How does a binder grip a surface where greasy side chains lie among charged ones? That is the problem posed by this largely helical site on a UPF0033 domain-containing protein from Alphaproteobacteria. Our binder is a nanobody, and every structure and binding effect here is predicted, not measured.

The target reads: MTEKSVSLRGLKCPLPALKTRKLLAGLAAGDTLTIECTDPLAAIDIPNLLRETGDTLDSSAKDGGVLTFTIRKR

The starting nanobody reads: EVQLVESGGRLVRTGGSLRLSCAASGFTISTFIMGWFRQAPGKEREVVAAINPSGDLTWHADSVKGRFTISRDNAKNTVYLQMNSLKPEDTAVYYCAALAHDRRSDEAYKYWGQGTQVTVSS

Predicted complex (target, then binder):
Amino acid sequence: MTEKSVSLRGLKCPLPALKTRKLLAGLAAGDTLTIECTDPLAAIDIPNLLRETGDTLDSSAKDGGVLTFTIRKR
Amino acid sequence: EVQLVESGGRLVRTGGSLRLSCAASGFTISTFIMGWFRQAPGKEREVVAAINPSGDLTWHADSVKGRFTISRDNAKNTVYLQMNSLKPEDTAVYYCAALAHDRRSDEAYKYWGQGTQVTVSS
Repeated sequence: MTEKSVSLRGLKCPLPALKTRKLLAGLAAGDTLTIECTDPLAAIDIPNLLRETGDTLDSSAKDGGVLTFTIRKR
Repeated sequence: EVQLVESGGRLVRTGGSLRLSCAASGFTISTFIMGWFRQAPGKEREVVAAINPSGDLTWHADSVKGRFTISRDNAKNTVYLQMNSLKPEDTAVYYCAALAHDRRSDEAYKYWGQGTQVTVSS
């Protein structure tokens, strides 16, 4: 099981979702991806992406303007 | 051809209400995240509210939370912004945007309307 973390800070919607989709495409089932976003629209864009891909949102957090999502590849 | 047309902007007094509409043509909004942005003179464009394709997940900027409500009617290909308790600081050109990325390619889509002016007087 691979655990990967990527910063997507500074990217604006829809770029965080586009890059997340590409990162998830390179992962195997059961792998996790943690992403950091600063665009507030990631709060809509990332959950919306995951509904389309079927990957699981394990957790999300907001701290000081940074949104952090932990995603499990199906 | 793709077009987003905002309407409903006008002059209102502090404390007033407005409803903005954004009608899409040339594409269907049902698969798009829709957002409202605004730009005051001399400032950068900022996001005000957003709504997912199905309409069950919304986001509002802290500066408008409790006062503005985004909604969509996919059957009418239209998105709305209900603006209550308006303040002079809400004065801006309001823009509708449609945001998506193609599930089968690496392409991202961002379409903008022309904007509608909202002016809030004291």

Numbering runs sequentially along each chain, not by an antibody scheme. The nanobody's CDR1, CDR2 and one framework residue meet the target between Pro40 and Arg51, while CDR3 lies mostly against the target's Cys13 loop and the following helix. Each mutant is made from the best design so far, the parent, and only an improvement replaces it.

We begin in CDR3, where Leu99 touches target Cys13. It is phenylalanine in place of Leu99 that is being evaluated, and the result is a tighter predicted binder. The ring keeps that contact and adds target Pro14 and Leu41, probably filling hydrophobic space between loop and helix. This mutant becomes the parent.

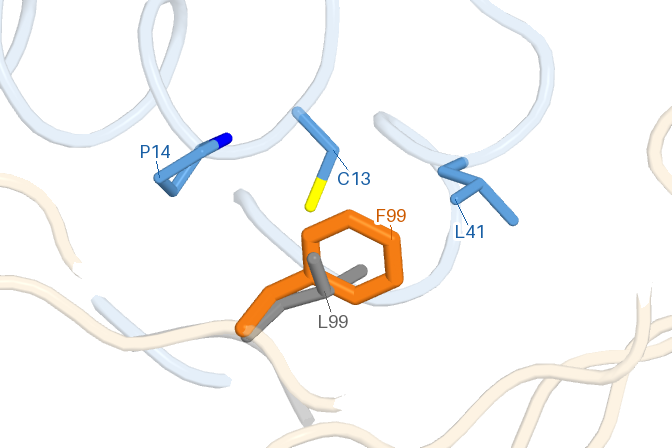
Phenylalanine (orange) replaces Leu99 (gray) beside target Cys13, Pro14 and Leu41 (blue). Throughout, dashed lines are the polar contacts of just the one model drawn; a bond that most other predictions lack is treated as absent in the text.

Next come tyrosine in place of Leu57, which rests on target Ile44 and Pro47 from CDR2, and glutamate in place of Asp106, CDR3's salt-bridge partner for target Lys22. With both, the modelled association seems to deteriorate. The bridge survives, but tyrosine misses target Pro47, and some CDR3 contacts slip. We cannot separate the two effects.

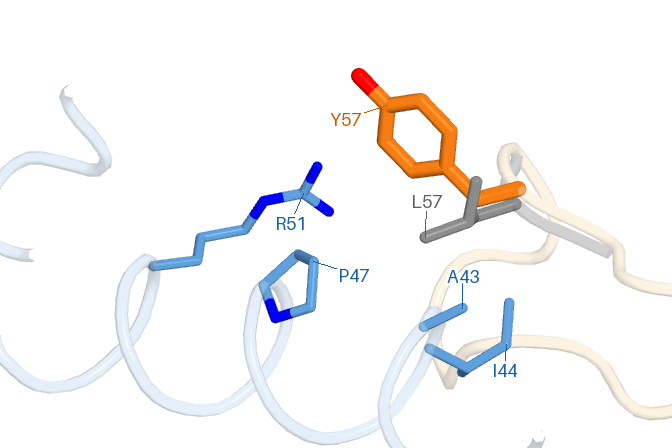
Tyrosine replaces Leu57 near target Ile44, Pro47 and Arg51.

Now take lysine in place of Ile33, which meets target Ile44 and Asp45 from CDR1, with histidine in place of Phe99, our ring against target Cys13, Pro14 and Leu41. The expected effect is much weaker binding. No reliable pose emerges, so we can only suspect that added polarity is costly here.

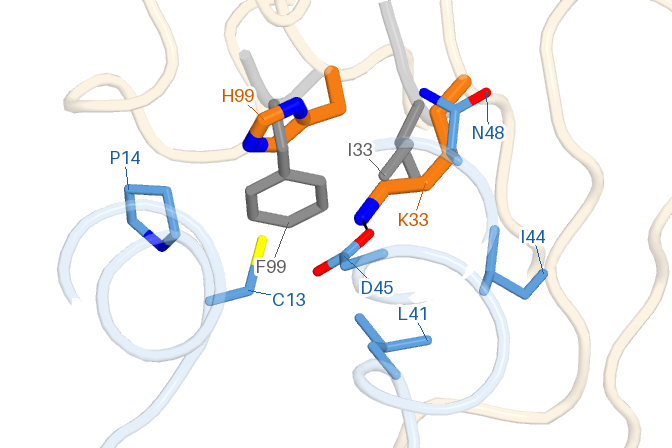
Lysine replaces Ile33 and histidine replaces Phe99 near target Cys13, Leu41 and Ile44.

What about lysine in place of Ile33 alone, facing the same target Ile44 and Asp45? This sequence is predicted to bind far more loosely. Lysine forms a salt bridge with that aspartate, but contacts with target Pro14, Leu41 and Asn48 vanish elsewhere. The bridge probably cannot repay the cost of partly burying a charge.

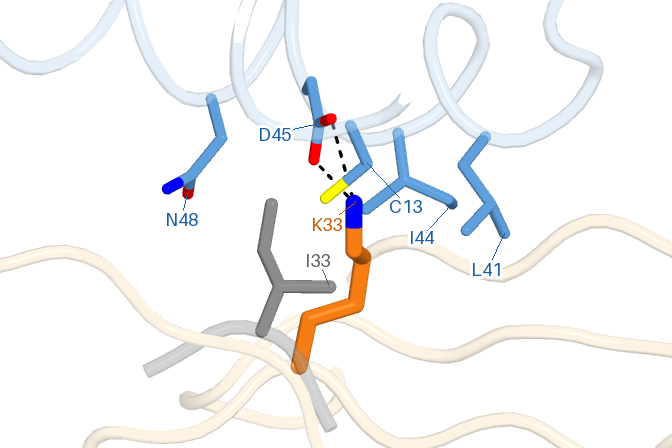
Lysine replaces Ile33 near target Ile44 and Asp45.

Ala100, in CDR3, only grazes target Pro14. With serine in place of Ala100, the modelled binder appears to hold less tightly. Serine is just as peripheral, but its neighbours Phe99 and His101 lose touch with target Pro14 and Arg21 respectively, suggesting an indirect effect on the loop.

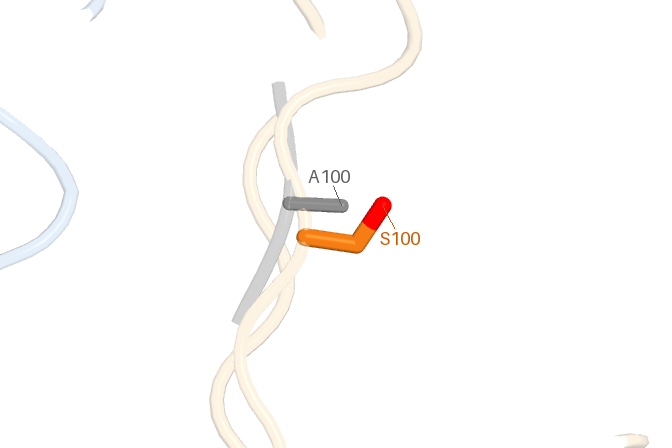
Serine replaces Ala100, with no target residue close enough to draw.

Valine in place of Ile33 shortens the side chain lying against target Ile44 and Asp45. The computed interaction loses strength against the parent. Valine reaches only the isoleucine, so the missing carbon seems to matter.

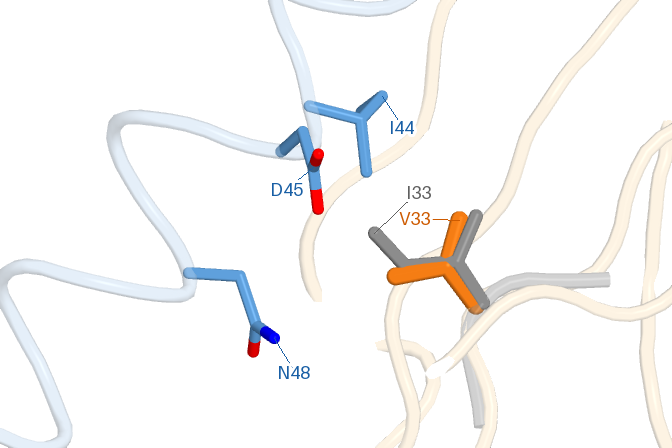
Valine replaces Ile33 near target Ile44, Asp45 and Asn48.

The next mutant has leucine in place of Ile33, at that same spot, and tyrosine in place of His101, a CDR3 residue that touches target Ala17 and Leu18 and hydrogen-bonds to target Arg21. It is the pair we evaluate, and the result is a tighter predicted binder. Leucine adds target Cys13 in this model. Tyrosine keeps histidine's packing without its hydrogen bond, while binder Arg103 gains a backbone hydrogen bond with target Arg21. Either change might improve the fit, and both enter the parent.

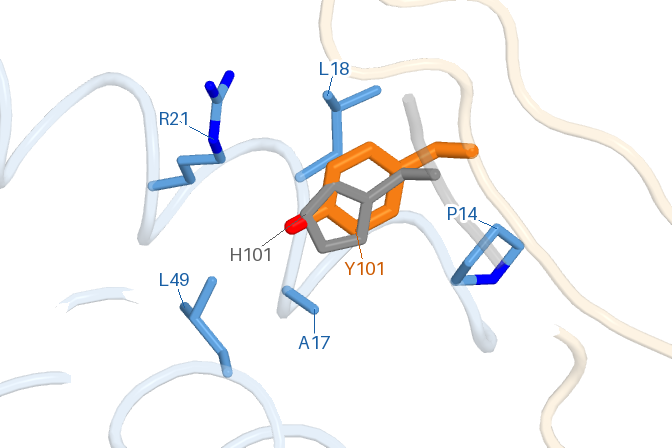
Tyrosine replaces His101 near target Ala17, Leu18 and Arg21.

That CDR3 arginine also sets its positive charge beside target Arg21. With leucine in place of Arg103, the predicted association seems to improve. Leucine lies against target Arg21 and Lys22, and binder Tyr101 now hydrogen-bonds to that arginine and reaches target Pro14. Plausibly, leucine removes repulsion while covering the hydrocarbon stems of the basic residues. We carry it forward.

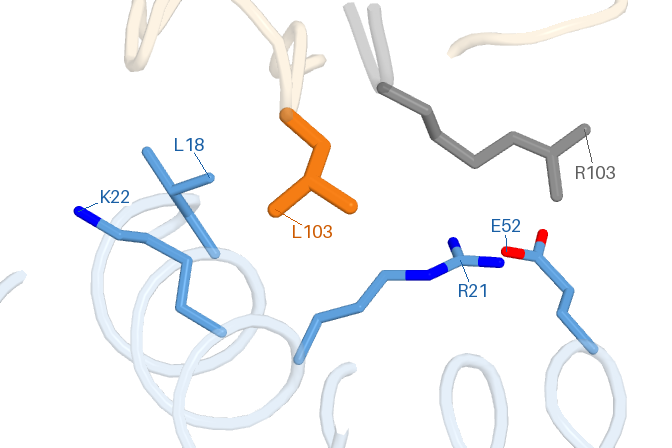
Leucine replaces Arg103 near target Arg21, Lys22 and Glu52.

Consider leucine in place of Asp106, the partner of target Lys22. The expected effect is that binding gets weaker. Leucine still touches the lysine, but the salt bridge is gone, and binder Leu103 loses that lysine too. Charge pairing seems worth more than grease here.

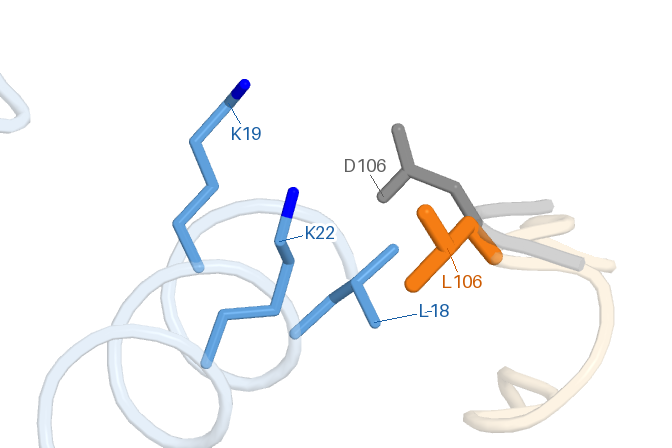
Leucine replaces Asp106 near target Leu18, Lys19 and Lys22.

Now we have valine in place of Phe99, which spans target Cys13, Pro14 and Leu41, and aspartate in place of Lys110, which hydrogen-bonds from CDR3 to that cysteine's backbone. The sequence containing both is predicted to bind far more loosely. Valine falls short of target Leu41, aspartate finds no lasting partner, and binder Tyr101 releases target Arg21. Either change could be responsible.

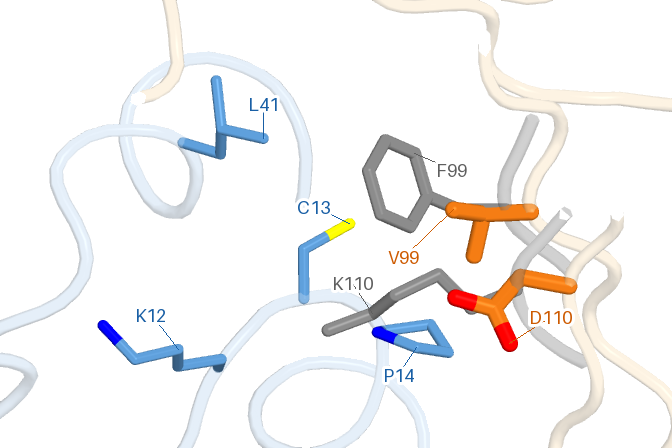
Valine replaces Phe99 and aspartate replaces Lys110 near target Lys12, Cys13 and Leu41.

Serine in place of Ala100 returns on the current parent, where alanine still skims target Pro14. With it, the modelled binder appears to hold about as tightly. Serine makes the same glancing contact, and this time its neighbours keep theirs, so its cost apparently depends on context. Alanine stays.

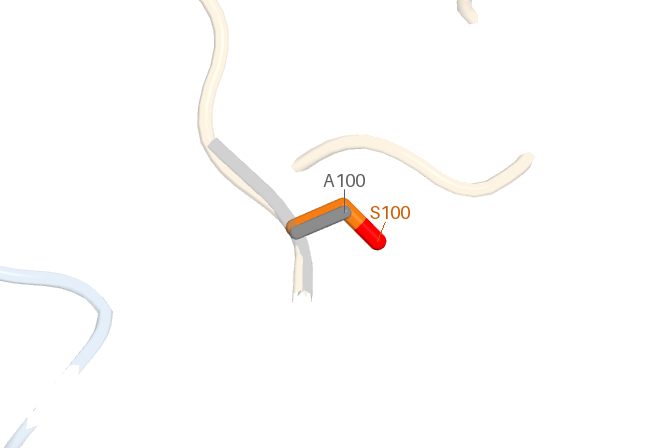
Serine replaces Ala100, again with no target residue in view.

Valine in place of Pro53 alters a CDR2 residue that only brushes target Asn48. The computed interaction loses a great deal of strength. Valine brushes target Asn48 and Glu52, and binder Leu57 loses that asparagine. These contacts hardly explain the drop; perhaps proline's rigidity holds the loop in shape.

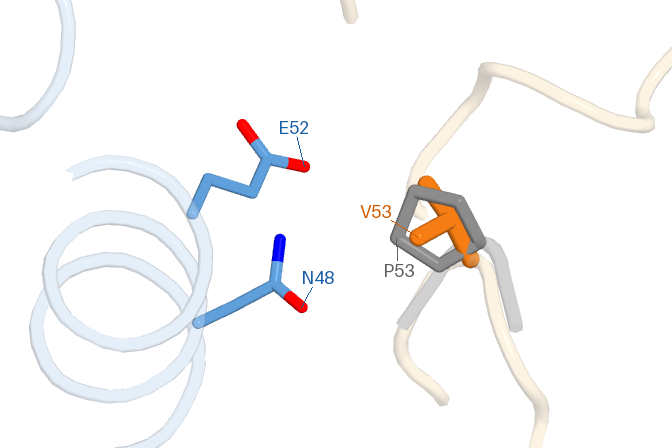
Valine replaces Pro53 near target Asn48 and Glu52.

Next, valine in place of the peripheral Ala100 accompanies aspartate in place of Tyr101, whose ring covers target Pro14, Ala17, Leu18 and Arg21. Evaluated together, they give a far looser predicted binder. Valine remains marginal, and aspartate scarcely reaches target Pro14 and Leu18. Losing the ring is a plausible cause, though valine may contribute.

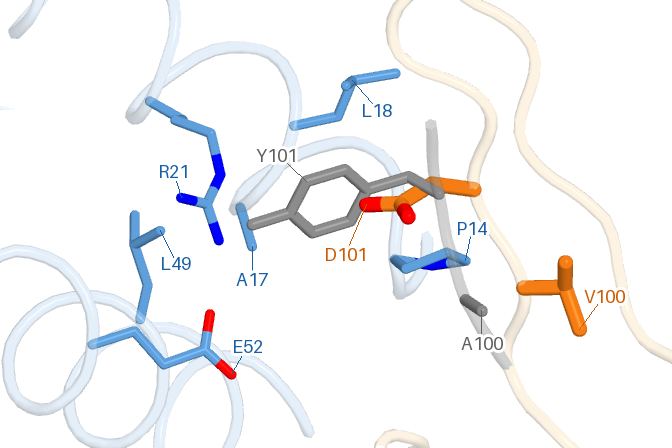
Aspartate replaces Tyr101 and valine replaces Ala100 near target Pro14, Leu18 and Arg21.

Then comes tryptophan in place of Leu33, which contacts target Ile44 and Asp45, with isoleucine in place of Ala100, at the edge of target Pro14. With these, the predicted association deteriorates sharply. There is no trustworthy pose to inspect, but either larger side chain might cause crowding.

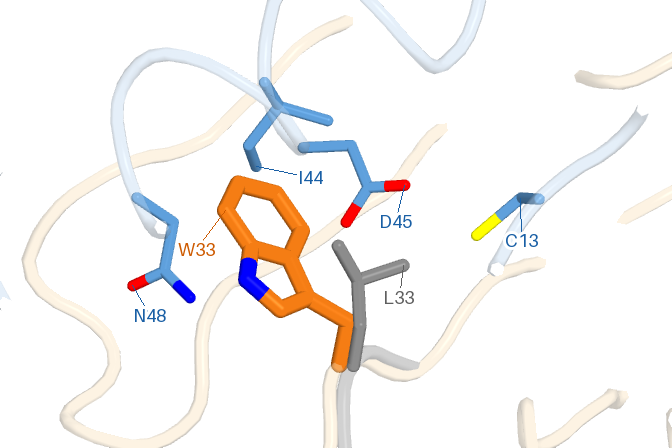
Tryptophan replaces Leu33, overlaid on the parent's pose near target Cys13, Ile44 and Asp45.

Phenylalanine in place of Tyr101 removes the hydroxyl from a residue that hydrogen-bonds to target Arg21. The expected effect is binding neither appreciably stronger nor weaker. The hydrogen bond goes, but the ring still covers target Pro14, Ala17, Leu18 and Arg21, suggesting that packing does most of the work. The parent keeps tyrosine.

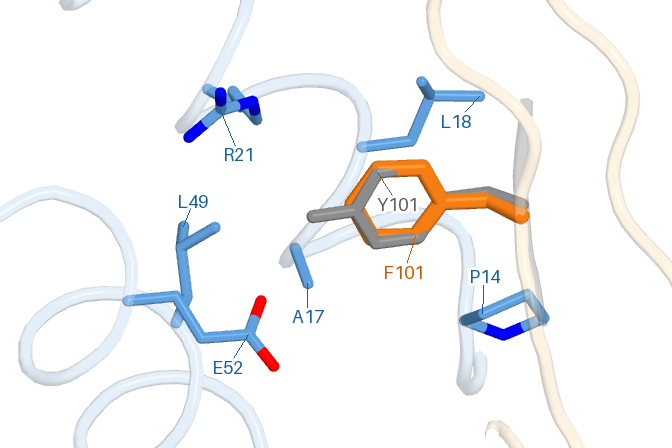
Phenylalanine replaces Tyr101 near target Pro14, Ala17, Leu18 and Arg21.

Glycine in place of Leu103 removes the side chain lying along target Arg21 and Lys22. This sequence is predicted to bind far more loosely. Glycine hardly meets the arginine, and CDR2 loses contacts with target Asn48. Lost packing and a floppier loop could both contribute.

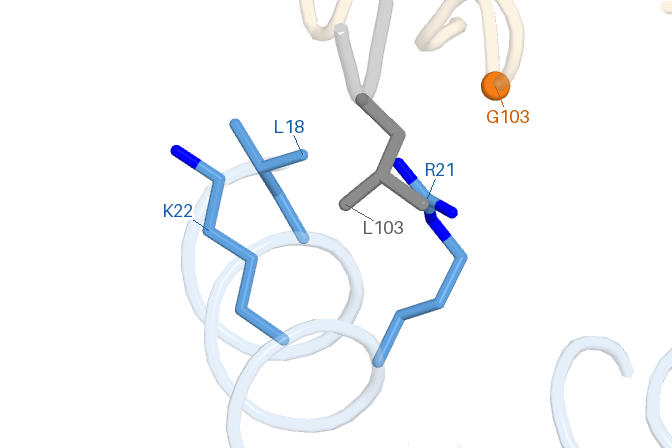
Glycine replaces Leu103 near target Leu18, Arg21 and Lys22.

The best design overall therefore carries Leu33, Phe99, Tyr101 and Leu103. It has a confidently modelled interface and is predicted to bind far better than the start.

Its sequence is: EVQLVESGGRLVRTGGSLRLSCAASGFTISTFLMGWFRQAPGKEREVVAAINPSGDLTWHADSVKGRFTISRDNAKNTVYLQMNSLKPEDTAVYYCAAFAYDLRSDEAYKYWGQGTQVTVSS

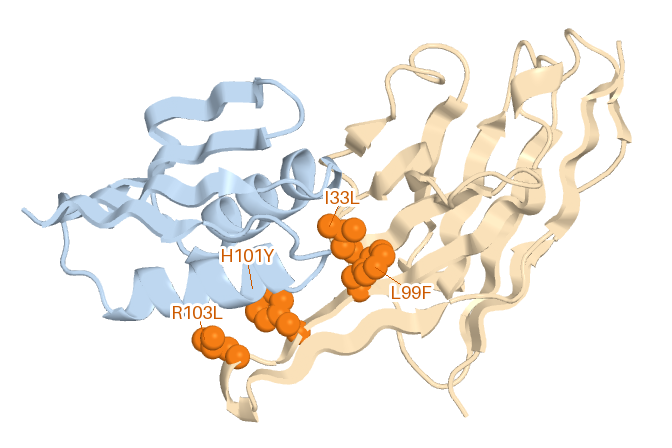
The final complex shows the target in pale blue, the binder in pale orange and the changed side chains as orange spheres.

So what does this target want? The predictions favor hydrophobic side chains that fit: phenylalanine at binder position 99, spanning target Cys13, Pro14 and Leu41; an aromatic ring at 101, over target Ala17 and Leu18; and leucine at 103, along target Arg21 and Lys22. At 33, they favor something the size of leucine or isoleucine against target Ile44.

Around these, they favor keeping the binder's Pro53 and an acid at 106 for target Lys22. The best model also retains binder Val47, Leu57 and Trp59 along the target's Ile44 helix, Asp56 paired with target Arg51, and Lys110 at the backbone of target Cys13, though none is tested alone. And they advise against positive charge at 33 or 103, against shrinking the main packing residues, and against assuming that a new salt bridge will pay for itself.